User: The target is frataxin from Anaeramoeba flamelloides.

Target sequence: MKATSREIFSTPTEEPLTSQSNNFSEIERESFSKEMITEEYQPIYSEDRHTLVNFSQLAEKKLKELLTYLRQFEDDFISYDENYETFLEKGLLSIFFSLKGNYIINKHSGTQKIWFVSPLSGNDTFFYDCKVSNWINSEGQNLDQRLENELEIIIGKH

Starting binder: SIMIVLKTFLRLIARSDLSEEQMEKIMNFFSENNPSMYGKYGNEDELVEALVSLLASTGLDDLIERFIDLVKKEQ

Predicted complex (target, then binder):
């Protein structure tokens, strides 16, 4: 029986967690009348609601995906700049070009954004948009595409 | 080299428990000095001094000695 319960109504989880409209809470007492019974106040998480977004997990996953991309094309970057290096540590991704400068791409939990520092374009921030399931900035640009396009410009690929 | 100093610094920062305000100051420093970072500092000592000053002004004095030691080790 359900609705998209988390946001619907009610409270805690906001409202819910814990539900409710009414009652439930309740049920812990004497239980609670039965039935069948035990099913009415359930603290079950409804499954047909939107997937809960966990910023830290999504951001770490994205940074690892970016690192995988950077290593997949490492030969191209090293051919442009023999001093090219990259690393990801504890939510900070760094990309070093001795010829052009450094990228720093870092998760920022307080604003729930990924911060982006580029030697080509300066600062930007990206947030996770659940409707498109991707990280975008205030102009709607995708983080992956923005980084890939900039790296292609840096190494002279069209 | 300049790149070794920068890499050493960023690895230390990433492994430390900085507050997000402290991390913001660090990232602003890099944003303000990119892309001129490699041209602005004429040698490693100047860059190390700038990064030590950044640590001090960010309230990370306890990382200064470790940063200097790490740079010396990588030399």
């Amino acid at each position: 029986m359900k609705a998209t319960s988390r946001e619907i109504f009610s409270t805690p989880t906001e409202e819910p967690l814990t539900s409710q409209s009414n009652n439930f809470s309740e049920i812990e007492r004497e239980s609670f009348s039965k039935e069948m019974i035990t099913e009415e106040y359930q603290p079950i998480y409804s499954e047909d609601r939107h997937t809960l977004v966990n910023f830290s997990q999504l951001a770490e996953k994205k940074l690892k995906e970016l690192l995988t991309y950077l290593r997949q094309f490492e030969d191209d970057f090293i051919s442009y700049d023999e001093n090219y290096e990259t690393f990801l540590e504890k939510g900070l991704l760094s990309i070093f070009f001795s010829l052009k400068g450094n990228y720093i791409i870092n998760k920022h939990s307080g604003t729930q954004k990924i911060w982006f520092v580029s030697p080509l374009s300066g600062n930007d921030t990206f947030f996770y948009d659940c409707k498109v399931s991707n990280w975008i900035n205030s102009e709607g640009q995708n983080l992956d595409q923005r980084l890939e396009n900039e790296l292609e410009i840096i190494i002279g690929k069209h | 080299s300049i790149m070794i100093v920068l890499k050493t610094f960023l690895r230390l920062i990433a492994r430390s428990d900085l507050s997000e305000e402290q991390m913001e100051k660090i990232m602003n420093f890099f944003s303000e000095n990119n892309p001129s970072m490699y041209g602005k500092y004429g040698n490693e000592d100047e860059l190390v001094e700038a990064l030590v000053s950044l640590l001090a002004s960010t309230g990370l004095d306890d990382l200064i000695e470790r940063f200097i030691d790490l740079v010396k080790k990588e030399q």

Reply: The structures and binding effects here come from prediction, so they are plausible guesses rather than measurements.

User: Briefly: binder proline 35 to alanine, and binding?

Reply: No predicted effect, so the starting binder remains the template. This loop proline only grazes the target's Lys100 and Pro119, and alanine still grazes Pro119, so little seems at stake.

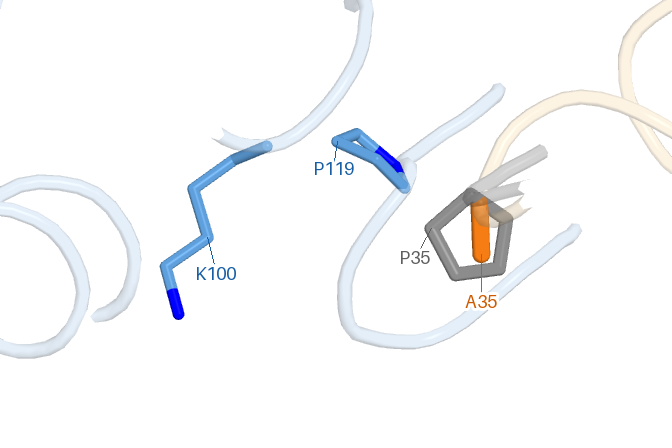
Proline 35 to alanine near Lys100 and Pro119, with the old side chain gray, the new one orange and target residues blue. Here and below, any dashes link polar atoms that lie close in one sampled model; the text follows the consensus of the predictions, so the two can differ.

User: Is the binder worse than the template after leucine 10 to alanine?

Reply: Yes, it is predicted to bind worse. Leu10, in the first helix, rests against the target's Phe96 and Ile104. Alanine reaches only Phe96, probably leaving this hydrophobic patch underfilled.

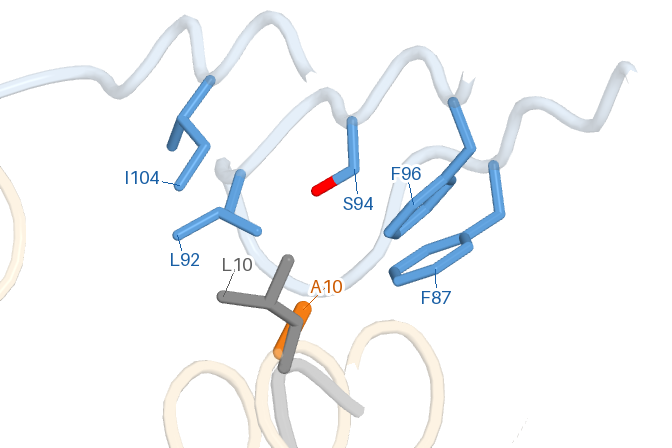
Leucine 10 to alanine, with target Phe96 and Ile104.

User: Compared with the template, does methionine 23 to threonine with tyrosine 38 to phenylalanine improve binding?

Reply: No, predicted binding declines. Threonine, in the second helix, loses methionine's contact with target Leu92. Phenylalanine lacks the hydroxyl for the loop tyrosine's hydrogen bond to target Asn102. Either loss could matter.

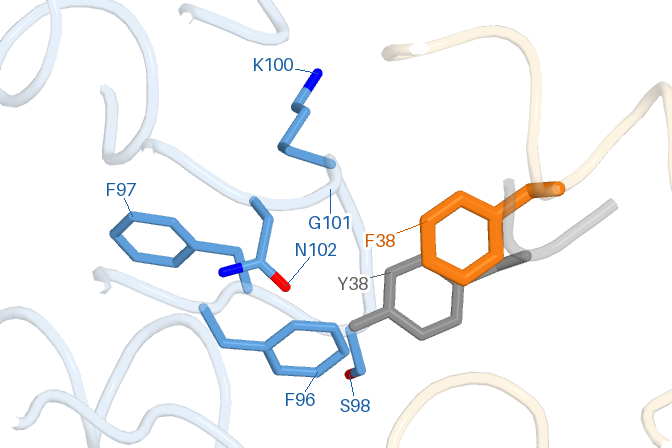
Tyrosine 38 to phenylalanine, with target Phe96, Gly101 and Asn102.

User: State whether glutamate 20 to aspartate with methionine 27 to phenylalanine is favourable.

Reply: It looks neutral in the prediction, and the template stays. In the second helix, the shorter Asp20 keeps a hydrogen bond to the target's Gly110 backbone but loses Ser109. Phe27 trades target Ile104 and Asn106 for Phe116, retaining Trp115 and Val117.

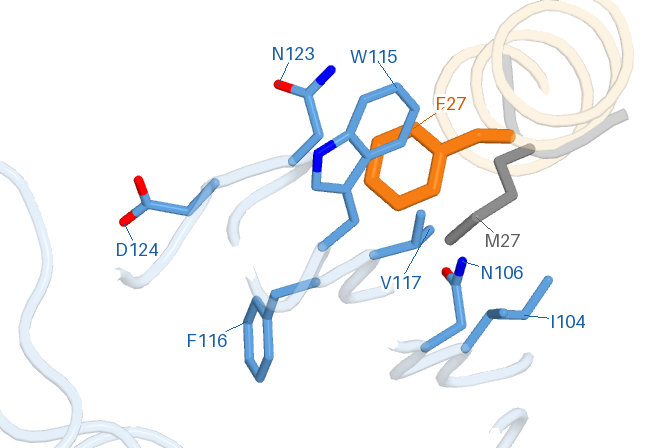
Methionine 27 to phenylalanine, with target Trp115, Phe116 and Val117.

User: Would it bind better or worse after leucine 10 to tyrosine and asparagine 28 to threonine?

Reply: Much worse, by prediction. Tyr10 adds target Phe87 to leucine's partners, and position 28 barely reaches the target either way. The ring may be too bulky, but the contacts alone don't explain the drop.

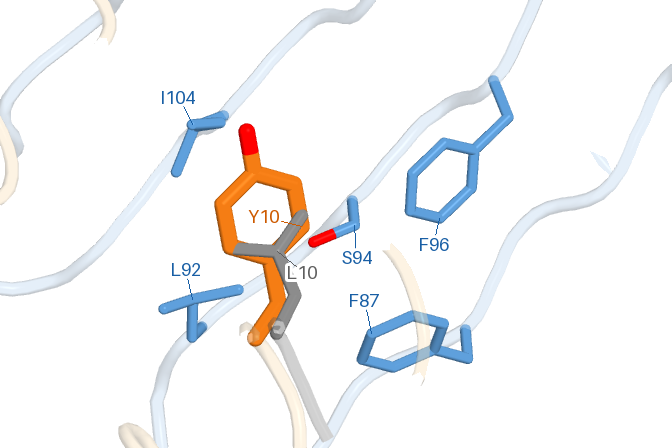
Leucine 10 to tyrosine, with target Phe87, Phe96 and Ile104.

User: Briefly: alanine 14 to glutamine plus serine 31 to isoleucine?

Reply: They greatly impair predicted binding. Gln14, in the first helix, moves from target Glu89 to Leu92 and Phe87, bonding to the latter's backbone. Ile31 cannot make serine's hydrogen bond to target Asn123, and the binder's Arg15 loses its salt bridge to Glu89. Larger residues may crowd these sites.

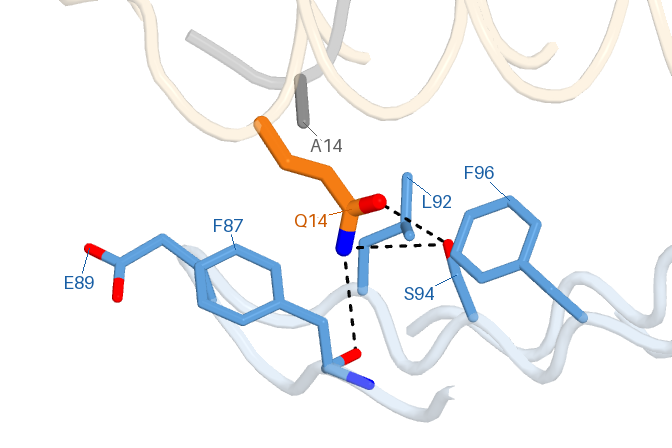
Alanine 14 to glutamine, with target Phe87, Glu89 and Leu92.

User: Is it a worse binder after methionine 3 to glutamine and glutamate 20 to aspartate?

Reply: No, it is expected to bind better, and becomes the template. Gln3, in the first helix, keeps methionine's contact with target Phe96 and adds hydrogen bonds to Glu85 and the Asn83 backbone. Asp20 holds only the target's Gly110 backbone. Glutamine's polar tip is a plausible cause, though neither mutation is tested alone.

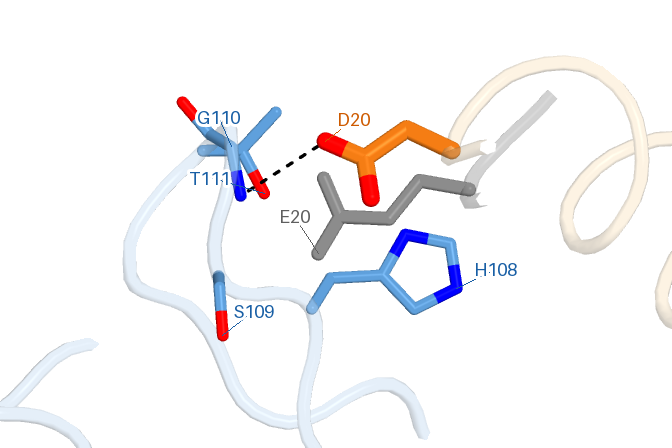
Glutamate 20 to aspartate, with target His108, Ser109, Gly110 and Thr111.

User: Does leucine 6 to proline with phenylalanine 30 to leucine improve on that template?

Reply: No, computed binding falls. Position 6 still skims target Phe96 and Asn102, and position 30 still meets Ile104, but the binder's Gln3 loses its bond to Glu85. Proline may distort the first helix.

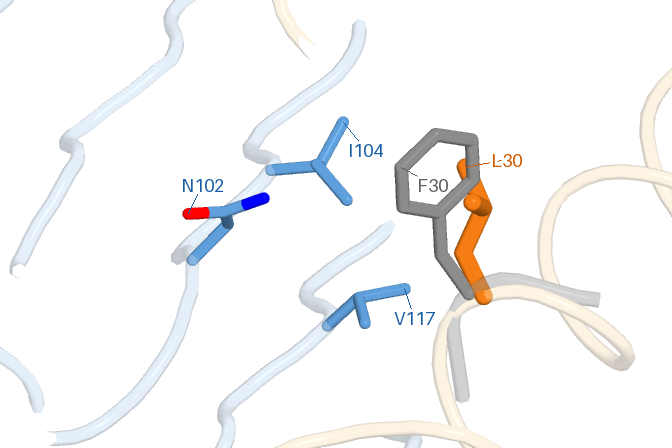
Phenylalanine 30 to leucine, with target Asn102, Ile104 and Val117.

User: Favourable or unfavourable: leucine 10 to lysine, methionine 23 to tyrosine, and both phenylalanine 30 and tyrosine 38 to methionine?

Reply: Neither; the mutant is predicted to be neutral and is not kept. Lys10 still lies against target Ile104 and hydrogen bonds to Ser94 and Asn102, so a long, polar-tipped chain may substitute for leucine. Tyr23 bonds to target Asn106, Met30 keeps Ile104, and Met38 gives up the Asn102 bond. Gains and losses may cancel.

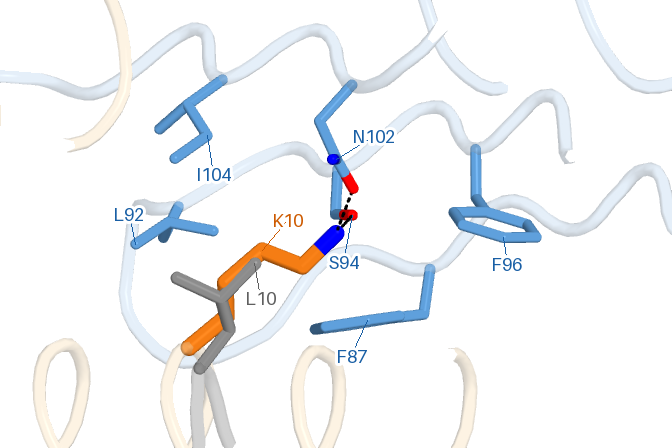
Leucine 10 to lysine, with target Ser94, Asn102 and Ile104.

User: Better or worse after leucine 6 to aspartate?

Reply: Far worse, the prediction says. Both residues only brush target Phe96 and Asn102, yet the binder's Gln3 loses Glu85 and Phe96. A charge beside that aromatic ring, or a weakened helix, may be responsible.

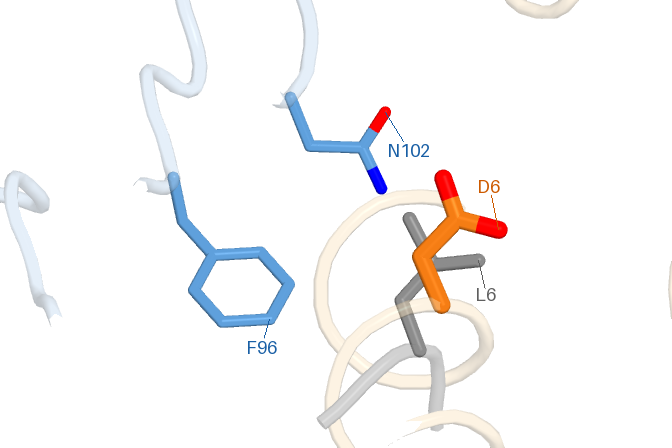
Leucine 6 to aspartate, with target Phe96 and Asn102.

User: Briefly: methionine 27 to glutamate?

Reply: It improves predicted binding and gives the new template. Glutamate leaves target Ile104 but keeps Trp115 and Val117, and hydrogen bonds to Asn106 and His108. The binder's Asp20 also gains backbone bonds to target Ser109 and Thr111. The carboxylate apparently satisfies polar groups that methionine merely sits beside.

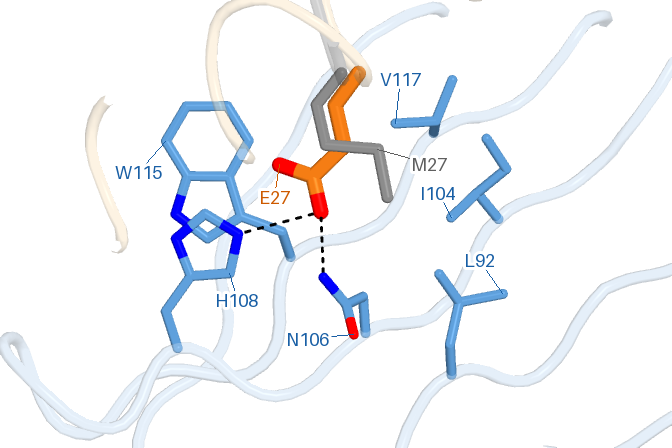
Methionine 27 to glutamate, with target Asn106, His108, Trp115 and Val117.

User: Is it worse after arginine 15 to valine, methionine 23 to tyrosine, glutamate 27 to proline and proline 35 to leucine?

Reply: Yes, modelled binding is much worse, and the binder shifts position. Val15 loses the salt bridge to target Glu89, Tyr23 leaves His108, and Leu35 leaves Lys100. Pro27 drops the bonds to target Asn106 and His108 and may kink the helix. No single cause can be separated.

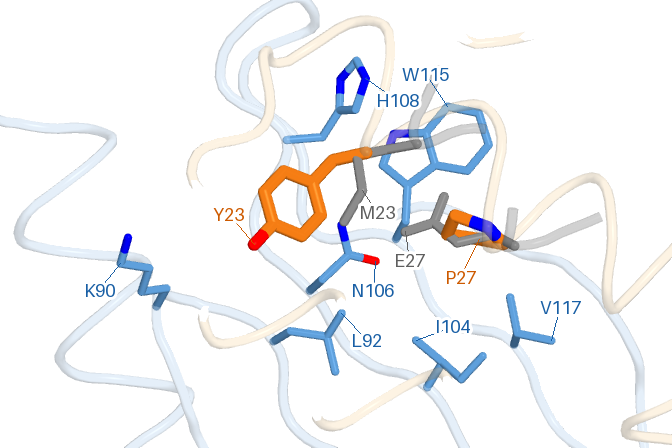
Glutamate 27 to proline and methionine 23 to tyrosine, with target Leu92, Asn106 and His108.

User: Does binding improve with arginine 15 to glutamine, glutamate 27 to aspartate, phenylalanine 30 to histidine and tyrosine 38 to leucine?

Reply: No, it is predicted to be on a par, so the template stands. Gln15 holds target Glu89 by a hydrogen bond instead of a salt bridge, Asp27 still bonds to Asn106 and His108, and His30 still meets Ile104. That continuity may explain the tie, although Leu38 loses target Asn102.

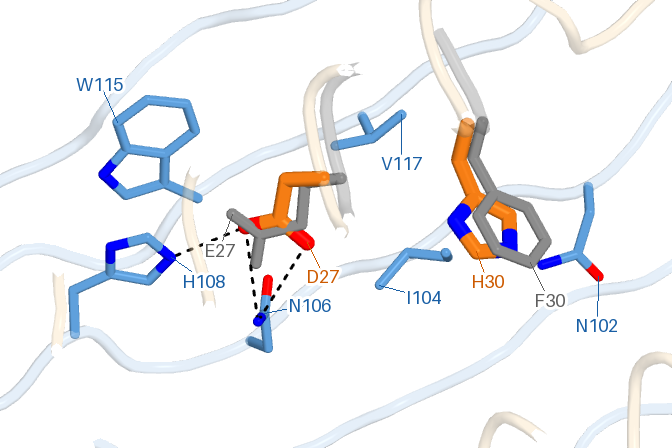
Glutamate 27 to aspartate and phenylalanine 30 to histidine, with target Ile104, Asn106 and His108.

User: State whether glutamine 3 to arginine, arginine 11 to lysine, methionine 23 to lysine and glycine 39 to glutamate are favourable.

Reply: Together they are predicted to be favourable, and this mutant becomes the template. Arg3 forms a salt bridge with target Glu85 while staying on Phe96, and Lys23 adds a hydrogen bond to the target's Lys107 backbone. These may outweigh the salt bridge to target Glu89 lost with Lys11. Glu39 makes no lasting contact.

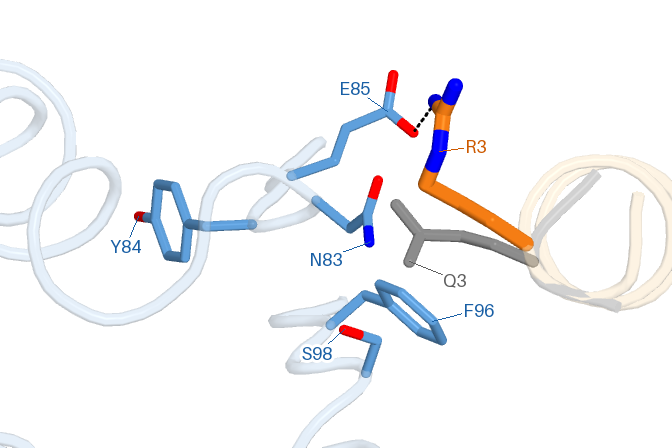
Glutamine 3 to arginine, with target Asn83, Glu85 and Phe96.

User: Better or worse after glutamate 27 to phenylalanine, asparagine 28 to aspartate, phenylalanine 29 to tryptophan and valine 48 to threonine?

Reply: Worse, according to the prediction. Phe27 spreads over target Leu92 and Ile104 but forfeits the Asn106 and His108 bonds, a likely cost. The binder shifts, and its Asp20 loses bonds to target Ser109 and Thr111. Asp28 keeps asparagine's bond to target Asn123, while positions 29 and 48 lie outside the interface.

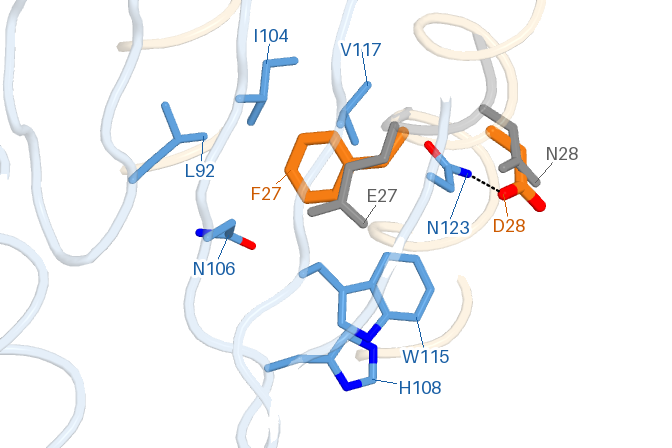
Glutamate 27 to phenylalanine and asparagine 28 to aspartate, with target Asn106, His108 and Asn123.

User: Briefly: arginine 3 to glutamate, glutamate 24 to glutamine, glutamate 27 to serine and phenylalanine 30 to methionine?

Reply: They sharply impair predicted binding. Glu3 loses the salt bridge and may repel target Glu85, while Ser27 seems too short to bond with Asn106 and His108. Gln24 and Met30 keep target Trp115 and Ile104 respectively, so they look less suspect.

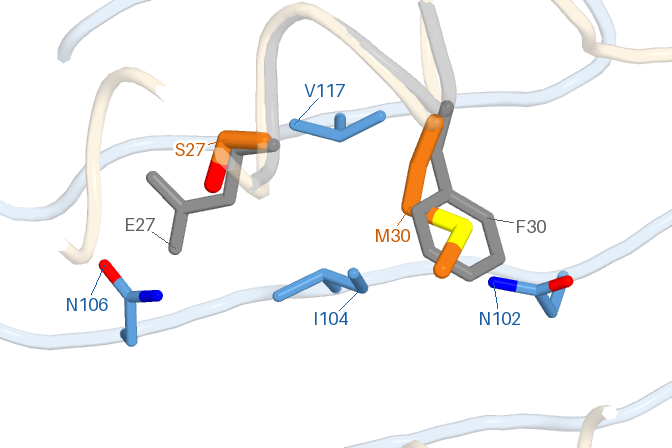
Glutamate 27 to serine and phenylalanine 30 to methionine near target Ile104 and Asn106, with the old binder laid onto the new pose.

User: Which design is best overall?

Reply: The last template, carrying Arg3, Lys11, Asp20, Lys23, Glu27 and Glu39. It is predicted to bind far better than the starting binder, with a confidently modelled interface.

Final binder: SIRIVLKTFLKLIARSDLSDEQKEKIENFFSENNPSMYEKYGNEDELVEALVSLLASTGLDDLIERFIDLVKKEQ

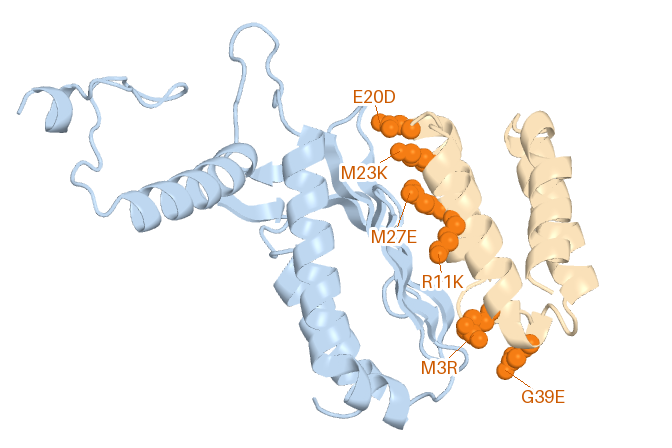
The whole final complex, with the target pale blue, the binder pale orange and side chains that differ from the start as orange spheres.

User: What does this target want from a binder?

Reply: The predictions favor two helices lying across its strands. On the first, they favor basic or polar residues at binder positions 3, 7 and 15, facing target Glu85 and Glu89. They also favor leucine at 6 and 10, near the target's Phe96 and Ile104, and probably a small residue at 14.

On the second helix, the clearest preference is an acid at 27, bonding to target Asn106 and His108. The best design supports it with Asp20 on the target's Ser109 to Thr111 loop, Lys23 at the target's Lys107 backbone, and Asn28 and Ser31 at target Asn123. Binder positions 30 and 38 appear more tolerant.

The predictions argue against alanine at 10 and aspartate at 6. Less certainly, because these come in combination, they disfavor helix prolines, an acid at 3, bulk at 14 or 31, tyrosine at 10, and giving up the hydrogen bonds at 27.